# Tuning a nanobody against a plasmid stabilization protein

The target was a plasmid stabilization protein from Sphingomonadaceae.

Target sequence: MRSLRISARAQAQLRKISAYIARESGHRGLADAFRRRLVQKGRRLASFPGTLGTARTDLGPDIRSTPVANYILIFRYTADTVDVLAVLHASCDTIAHFEAG

Starting nanobody, numbered sequentially along the chain: QVQLVESGGGLVQAGGSLRLSCAASGRTSSLGAIGWFRQAPGKEREIVGAIYFDFELPYYADSVRGRVTISRDYAQNTVYLQMNSLKPEDTAVYYCAAKRPGSGGTFNSTDGIDYWGQGTQVTVSS

The two are predicted to dock like this:
């Protein structure tokens, strides 16, 4: 079982997404619900004994992605963690917004 | 240009169920949300609920919470409003409404709505 880590970059992106949802919908409860959905997705990635998501060698070694609604969770597996590196809108130029490390 | 066409309205007895459909056509890829309003005679048009495409999350007004469900069929560009445990006060013309992302308004009022359907009558008899 791996633990879930969310990078400072991904946390900042989540705050921007939450602000967008609150502004667009007029309901903070929807923003909170979406944040919980993203965290729950990360927890499922961490609890699965293998690897999930789509390999993203275009973004770097060991980088993977998985969709959550119209957003993409960019993450990697280590021996004992799942590291969420970014959360981007599906329409973004993912390579331009995420420089491979 | 987006066109919205409602269907599924009709007469139903109190306690019954009804499913409304909103079929969207035209440049539907430009839409960010679809929802439902209703207008009873002599009253202002009020929100019933909406679904936001980017988040895939619905919102429901308090007056219908627990009795309605909004769902979307992506293949048919159709949004459904399932209504259960209907009451006479649910009698109204129900309108499908759509907005583009960032158009300035929300589904909390009619001000932010970019497209309206023609409406479908729902009548709940006691």
């Amino acid at each position: 079982m791996r633990s879930l880590r969310i990078s400072a970059r991904a946390q900042a992106q989540l705050r921007k997404i939450s602000a967008y949802i609150a502004r667009e919908s007029g309901h903070r409860g929807l923003a909170d619900a979406f944040r919980r959905r993203l965290v729950q997705k990360g927890r499922r990635l961490a609890s699965f004994p293998g690897t999930l998501g789509t390999a993203r060698t275009d973004l770097g070694p060991d980088i993977r992605s998985t969709p959550v609604a119209n957003y993409i969770l960019i993450f990697r597996y280590t021996a004992d963690t799942v590291d969420v590196l970014a959360v981007l809108h599906a329409s973004c130029d993912t390579i331009a917004h995420f420089e491979a490390g | 240009q987006v066109q919205l066409v409602e269907s599924g309205g009709g007469l139903v007895q109190a306690g019954g169920s009804l499913r409304l459909s909103c079929a969207a056509s035209g440049r539907t890829s430009s839409l960010g949300a679809i929802g439902w309003f209703r207008q009873a005679p002599g009253k202002e048009r009020e929100i019933v609920g909406a679904i936001y495409f980017d988040f895939e999350l619905p919102y429901y007004a308090d007056s219908v919470r627990g009795r309605v469900t909004i769902s979307r069929d992506y293949a048919q560009n159709t949004v459904y409003l399932q209504m259960n445990s209907l009451k006479p006060e649910d009698t109204a013309v129900y309108y499908c409404a759509a907005k583009r992302p960032g158009s300035g308004g929300t589904f909390n009022s009619t001000d932010g709505i970019d497209y309206w359907g023609q409406g479908t009558q729902v009548t709940v008899s006691s």

All structures and effects on binding described here were predicted computationally, not measured in a laboratory.

## 1. Position 101

The first mutant changed the binder's proline 101 to tryptophan. The proline, in CDR3, had only grazed target Glu24. The mutant scored below the starting design, which remained the parent sequence. No reliable binding pose emerged, so contacts could not explain the loss.

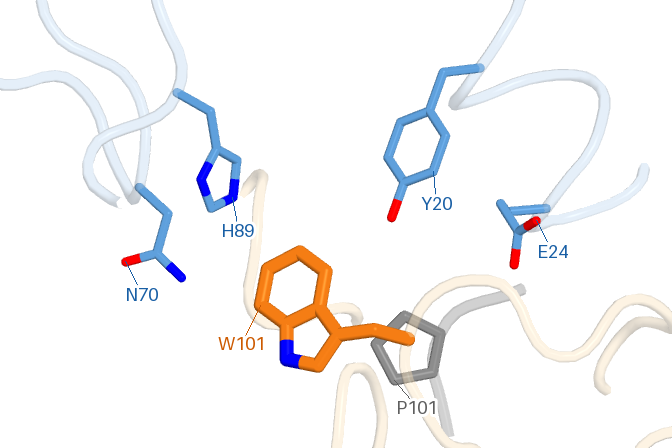
Proline 101 to tryptophan, with the old side chain gray, the new one orange, and target Tyr20, Glu24, Asn70 and His89 blue. Throughout, dashed lines are the polar contacts of just the one model drawn; only those that persist from model to model count as bonds in the text.

## 2. Position 99

Changing lysine 99 to arginine altered a CDR3 residue that formed a salt bridge with target Glu24. The mutant scored level with the parent sequence, and lysine stayed. Arginine made the same bridge, suggesting that either positive side chain could serve.

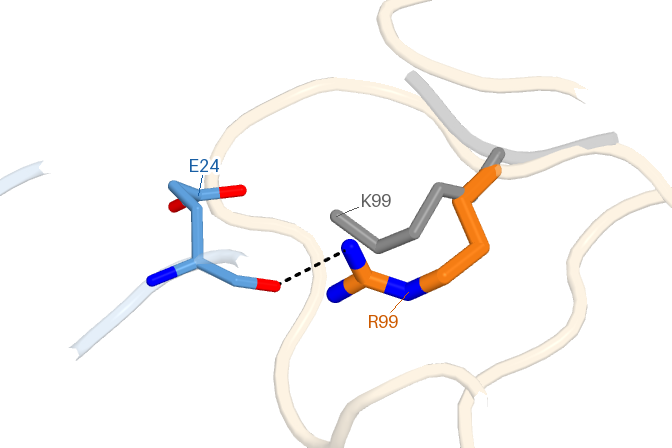
Lysine 99 to arginine, beside target Glu24.

## 3. Position 108

Asparagine 108 to serine shortened a CDR3 side chain that hydrogen-bonded to target His27. The change was computed to be roughly neutral and was not kept. Serine made no steady contact, so the original bond probably contributed little.

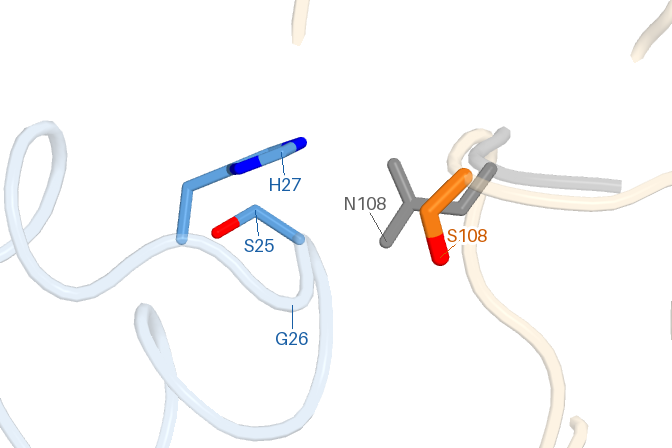
Asparagine 108 to serine, near target Ser25, Gly26 and His27.

## 4. Positions 54, 100 and 102

This mutant combined aspartate 54 to glutamate, arginine 100 to proline and glycine 102 to arginine. Asp54, in CDR2, had hydrogen-bonded to target Tyr20, Asn70 and His89. Arg100 had no steady partner, and the Gly102 backbone bonded to target Glu24.

The combination scored below the parent sequence and was dropped. Glu54 bonded to target Tyr20, Tyr71 and His89, and Arg102 also reached Tyr20. The new bonds apparently failed to offset a cost that could not be traced to one change.

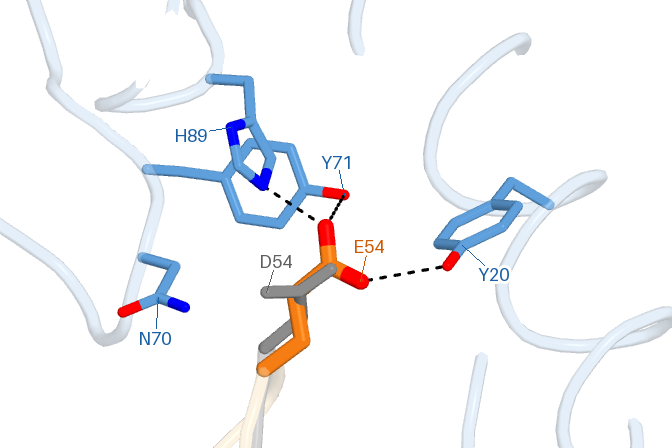
Aspartate 54 to glutamate, among target Tyr20, Asn70, Tyr71 and His89.

## 5. Position 59

Tyrosine 59 to alanine replaced a CDR2 ring that rested against target His27. The change was computed to be strongly unfavorable, and the nanobody could no longer be placed with confidence. A methyl group was probably too small to cover the same surface.

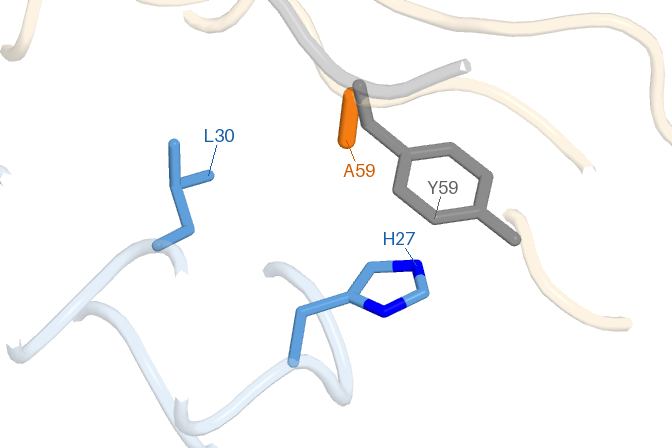
Tyrosine 59 to alanine, near target His27 and Leu30.

## 6. Position 52

Tyrosine 52 to asparagine altered another CDR2 ring, which lay against target Ser25 and Leu30. This mutant scored far below the parent sequence and had no dependable pose. A short polar amide presumably made a poor partner for the target's leucine.

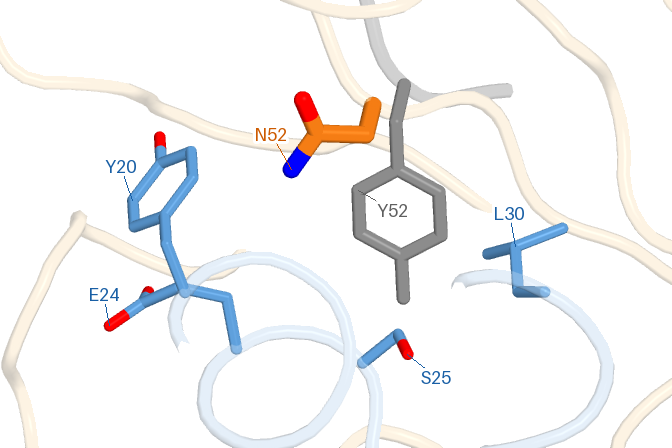
Tyrosine 52 to asparagine, with target Tyr20, Glu24, Ser25 and Leu30.

## 7. Positions 55, 57 and 59

Three CDR2 changes came together: phenylalanine 55 to tryptophan, leucine 57 to phenylalanine and tyrosine 59 to leucine. On the target's helices, Phe55 had contacted Tyr20, Ile21 and Phe34, and Leu57 had met Ala33 and Phe34. Tyr59 had leaned on target His27.

The set was computed to be highly unfavorable and left the pose uncertain. Crowding by larger side chains and loss of the Tyr59 ring were both plausible causes.

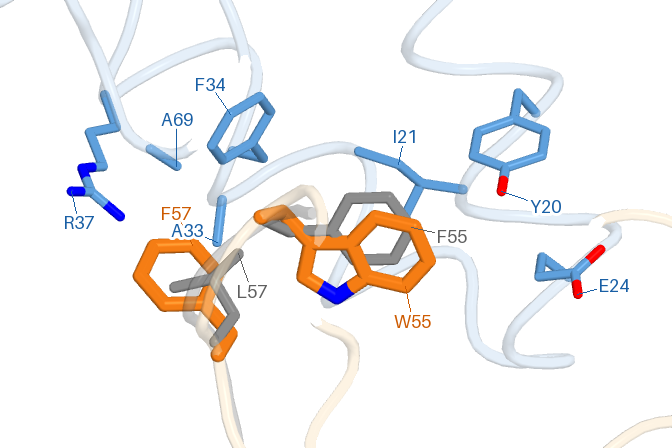
Phenylalanine 55 to tryptophan and leucine 57 to phenylalanine, near target Tyr20, Ile21, Ala33 and Phe34.

## 8. Positions 55, 56 and 59

Here phenylalanine 55 to leucine accompanied glutamate 56 to asparagine and tyrosine 59 to leucine. The two rings had covered the target's helices and His27, while Glu56 formed a salt bridge with target Arg37 and touched Ala69.

The mutant scored far below the parent sequence, with no reliable placement. Removing the charge opposite Arg37 may have contributed, but that change was not isolated.

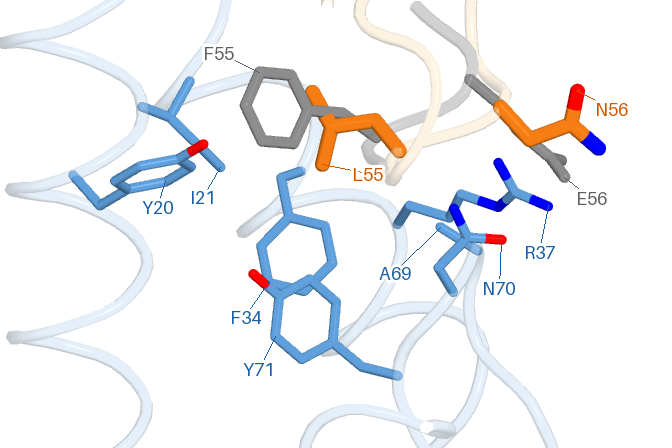
Phenylalanine 55 to leucine and glutamate 56 to asparagine, near target Ile21, Phe34, Arg37 and Ala69.

## 9. Positions 101, 106 and 107

CDR3 received proline 101 to phenylalanine, threonine 106 to serine and phenylalanine 107 to tyrosine. Pro101 had brushed target Glu24, Thr106 had rested on target Ser25, and Phe107 had lacked a steady contact.

Together the changes were computed to be very unfavorable, and no trustworthy pose resulted. As in the first mutant, exchanging proline for a bulky aromatic residue might have disturbed the loop, although the other changes could also have mattered.

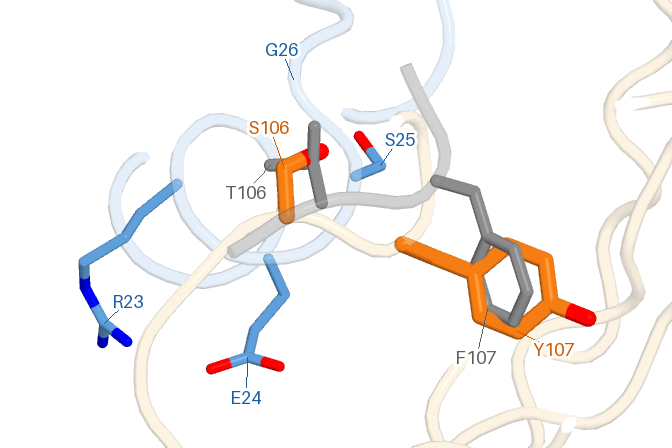
Threonine 106 to serine and phenylalanine 107 to tyrosine, beside target Arg23 through Gly26.

## 10. Positions 55, 106 and 108

This mutant joined phenylalanine 55 to isoleucine with threonine 106 to serine and asparagine 108 to serine. Phe55 had contacted target Tyr20, Ile21 and Phe34, while Thr106 and Asn108 had met target Ser25 and His27, respectively.

It scored above the parent sequence and replaced it. Ile55 nestled against target Ile21, Leu30 and Phe34, retaining a backbone bond to Arg37. Ser106 skimmed target Arg23 through Gly26, and Ser108 lay against His27. Binder Phe107 gained a backbone-to-backbone hydrogen bond with target Glu24, while Asp54 lost its bond to target Tyr20. Smaller side chains may have let both loops settle better, though this mutant alone could not divide the credit.

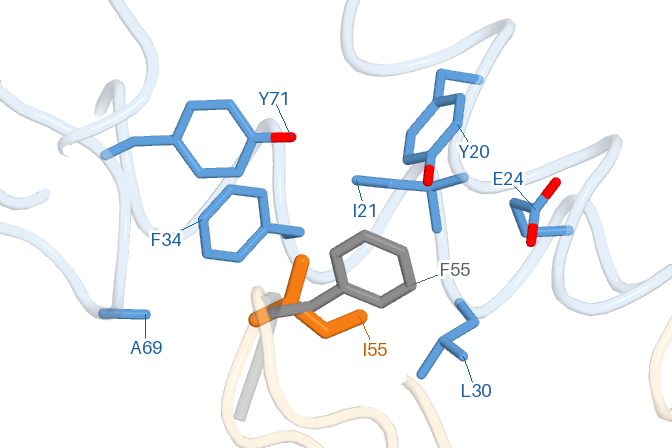
Phenylalanine 55 to isoleucine, among target Tyr20, Ile21, Leu30 and Phe34.

## 11. Position 58

Proline 58 to threonine changed a CDR2 residue in slight contact with target Leu30. Computed to be favorable, it was carried into the parent sequence. Threonine touched Leu30 just as lightly, but neighboring binder Tyr59 now lay against that leucine. The benefit was probably indirect, arising from a less constrained backbone.

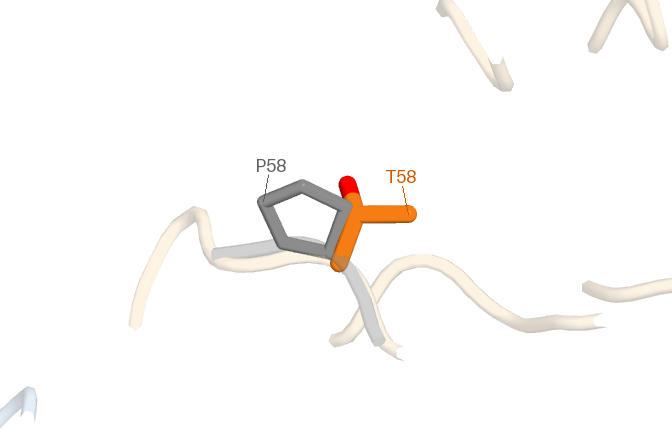
Proline 58 to threonine, with no target residue close enough to be drawn.

## 12. Position 54

Aspartate 54 to glutamate was next made alone. The aspartate had fitted against target Asn70 and His89, hydrogen-bonding to both. The mutant scored below the parent sequence. Only the backbone bond to Asn70 survived, suggesting that the extra methylene placed the same charge less well in this polar site.

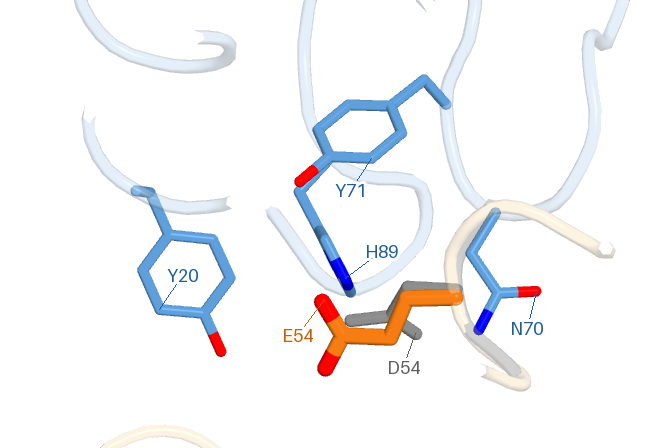
Aspartate 54 to glutamate, with target Tyr20, Asn70, Tyr71 and His89.

## 13. Positions 56, 59 and 102

The changes were glutamate 56 to isoleucine, tyrosine 59 to glutamine and glycine 102 to lysine. Glu56 had paired with target Arg37, Tyr59 had covered target His27 and Leu30, and the Gly102 backbone had bonded to target Glu24.

This combination scored far below the parent sequence and could not be positioned reliably. Losing Tyr59 might have sufficed, judging from the alanine mutant, but the three effects were inseparable.

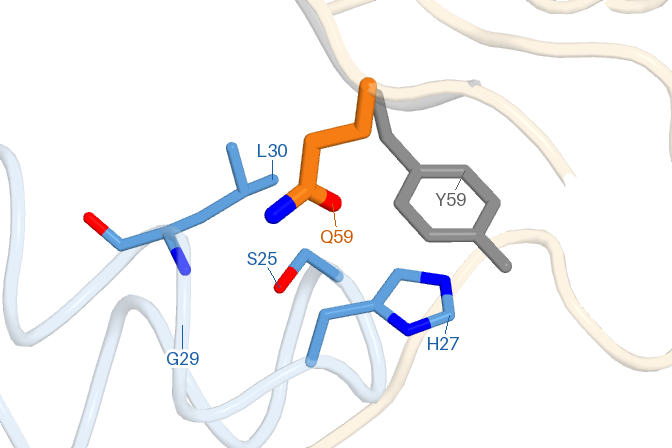
Tyrosine 59 to glutamine, laid onto the earlier design's pose, near target Ser25, His27, Gly29 and Leu30.

## 14. Positions 52, 55 and 101

Tyrosine 52 to valine came with isoleucine 55 to valine and proline 101 to asparagine. Tyr52 had contacted target Ser25 and Leu30, Ile55 had met target Ile21 and Phe34, and Pro101 had grazed target Tyr20 and Glu24.

The trio was computed to be strongly unfavorable. Val55 preserved its predecessor's contacts, Asn101 hydrogen-bonded to Tyr20, and binder Leu57 reached Leu30, but Val52 lost Ser25. Thinner packing or a looser CDR3 may have outweighed the additions.

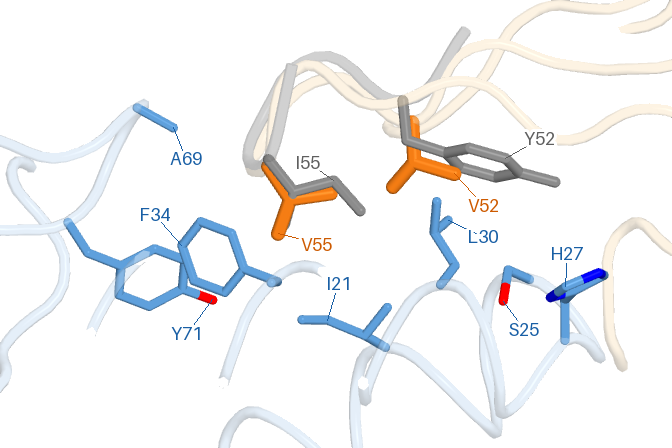
Isoleucine 55 to valine and tyrosine 52 to valine, near target Ile21, Ser25, Leu30 and Phe34.

## 15. Position 55

Isoleucine 55 to phenylalanine put the starting residue back where isoleucine contacted target Ile21 and Phe34. The reversion scored below the parent sequence, so isoleucine stayed. The ring additionally reached target Tyr20 and Tyr71, while binder Leu57 traded target Ala33 for Leu30. This isolated a predicted preference for isoleucine, perhaps because the larger ring disturbed neighboring packing.

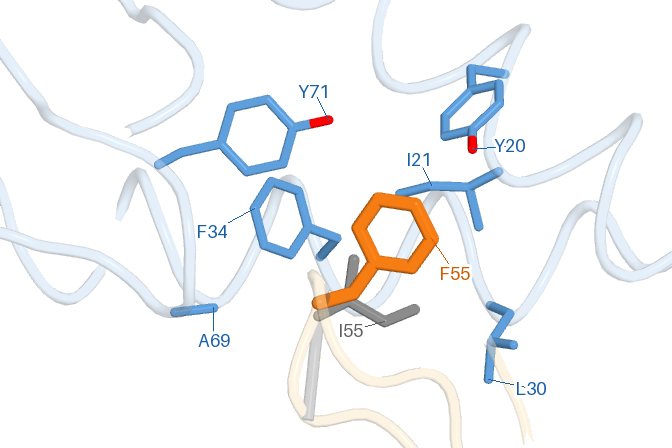
Isoleucine 55 to phenylalanine, among target Tyr20, Ile21, Phe34 and Tyr71.

## 16. Positions 52, 101 and 107

This mutant carried tyrosine 52 to histidine, proline 101 to phenylalanine and phenylalanine 107 to asparagine. Tyr52 had rested on target Ser25 and Leu30, Pro101 had brushed target Tyr20 and Glu24, and the Phe107 backbone had bonded to Glu24.

It scored far below the parent sequence, and its pose was unresolved. A smaller, polar ring at 52 or bulk at 101 could have been responsible, consistent with earlier mutants.

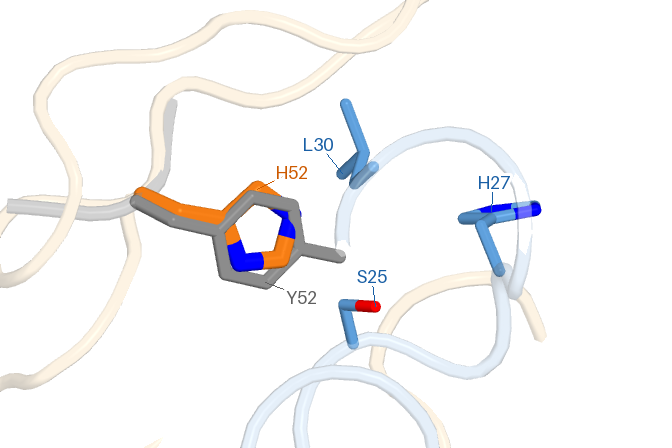
Tyrosine 52 to histidine, beside target Ser25, His27 and Leu30.

## 17. Position 57

Leucine 57 to tyrosine altered the side chain lying against target Ala33 and Phe34. The change was computed to be highly unfavorable and yielded no dependable pose. The long, rigid phenol probably did not fit so close to the helix.

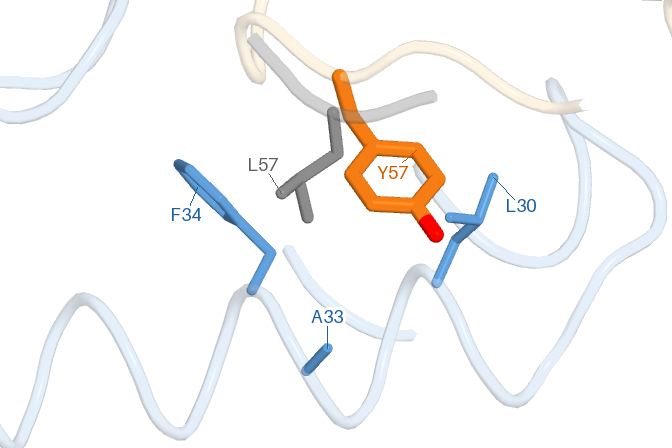
Leucine 57 to tyrosine, near target Leu30, Ala33 and Phe34.

## 18. Position 52

Tyrosine 52 to phenylalanine removed the hydroxyl from the ring contacting target Ser25 and Leu30. The mutant scored above the parent sequence and was kept. Phenylalanine had the same partners, so contacts alone did not explain the gain. It may have avoided the cost of partly burying a polar group.

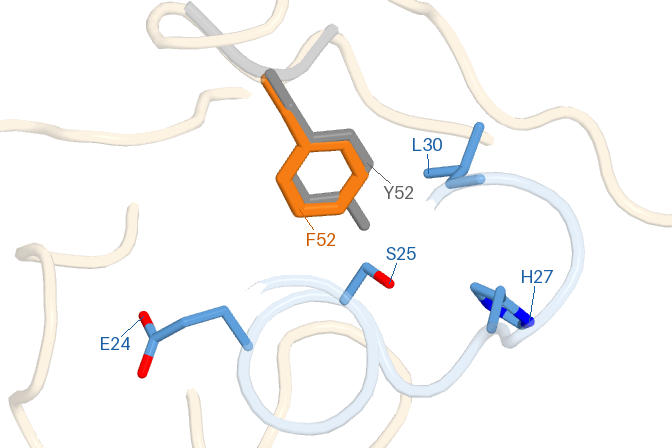
Tyrosine 52 to phenylalanine, with target Glu24, Ser25, His27 and Leu30.

## What the predictions favored

The best design carried tyrosine 52 to phenylalanine, phenylalanine 55 to isoleucine, proline 58 to threonine, threonine 106 to serine and asparagine 108 to serine. It scored far above the starting nanobody, and its interface was predicted with moderate confidence.

Final sequence: QVQLVESGGGLVQAGGSLRLSCAASGRTSSLGAIGWFRQAPGKEREIVGAIFFDIELTYYADSVRGRVTISRDYAQNTVYLQMNSLKPEDTAVYYCAAKRPGSGGSFSSTDGIDYWGQGTQVTVSS

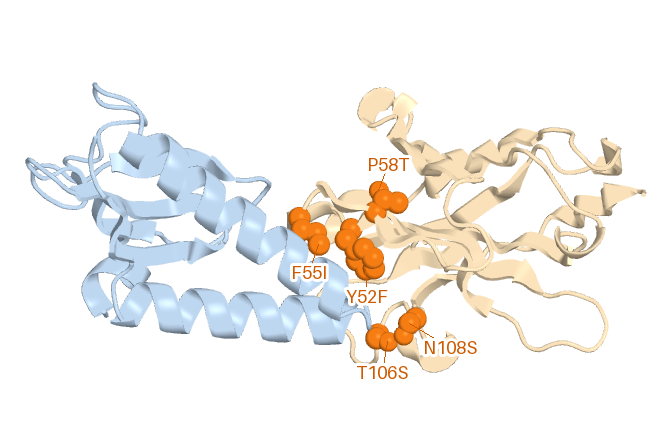
The final complex, with the target pale blue, the binder pale orange and side chains that differ from the start as orange spheres.

CDR2 carried most of the modelled interface. Against the target's hydrophobic patch of Ile21, Leu30, Ala33 and Phe34, the predictions favored phenylalanine at binder position 52, isoleucine at 55 and leucine at 57. Tyrosine at 59 covered target His27 and Leu30, with threonine preferred over proline at 58.

Polar contacts completed the site. The short binder Asp54 suited target Asn70 and His89, Glu56 paired with target Arg37, and either lysine or arginine at 99 met target Glu24, which also bonded to the binder backbone at 102 and 107. The serines at 106 and 108 were compatible but showed no independent benefit.

The predictions argued against small replacements for the rings at 52 and 59, aromatic bulk at 55, 57 or 101, and a longer acid at 54. Added contacts did not reliably improve predicted binding, and matching each side chain to its space appeared to matter more.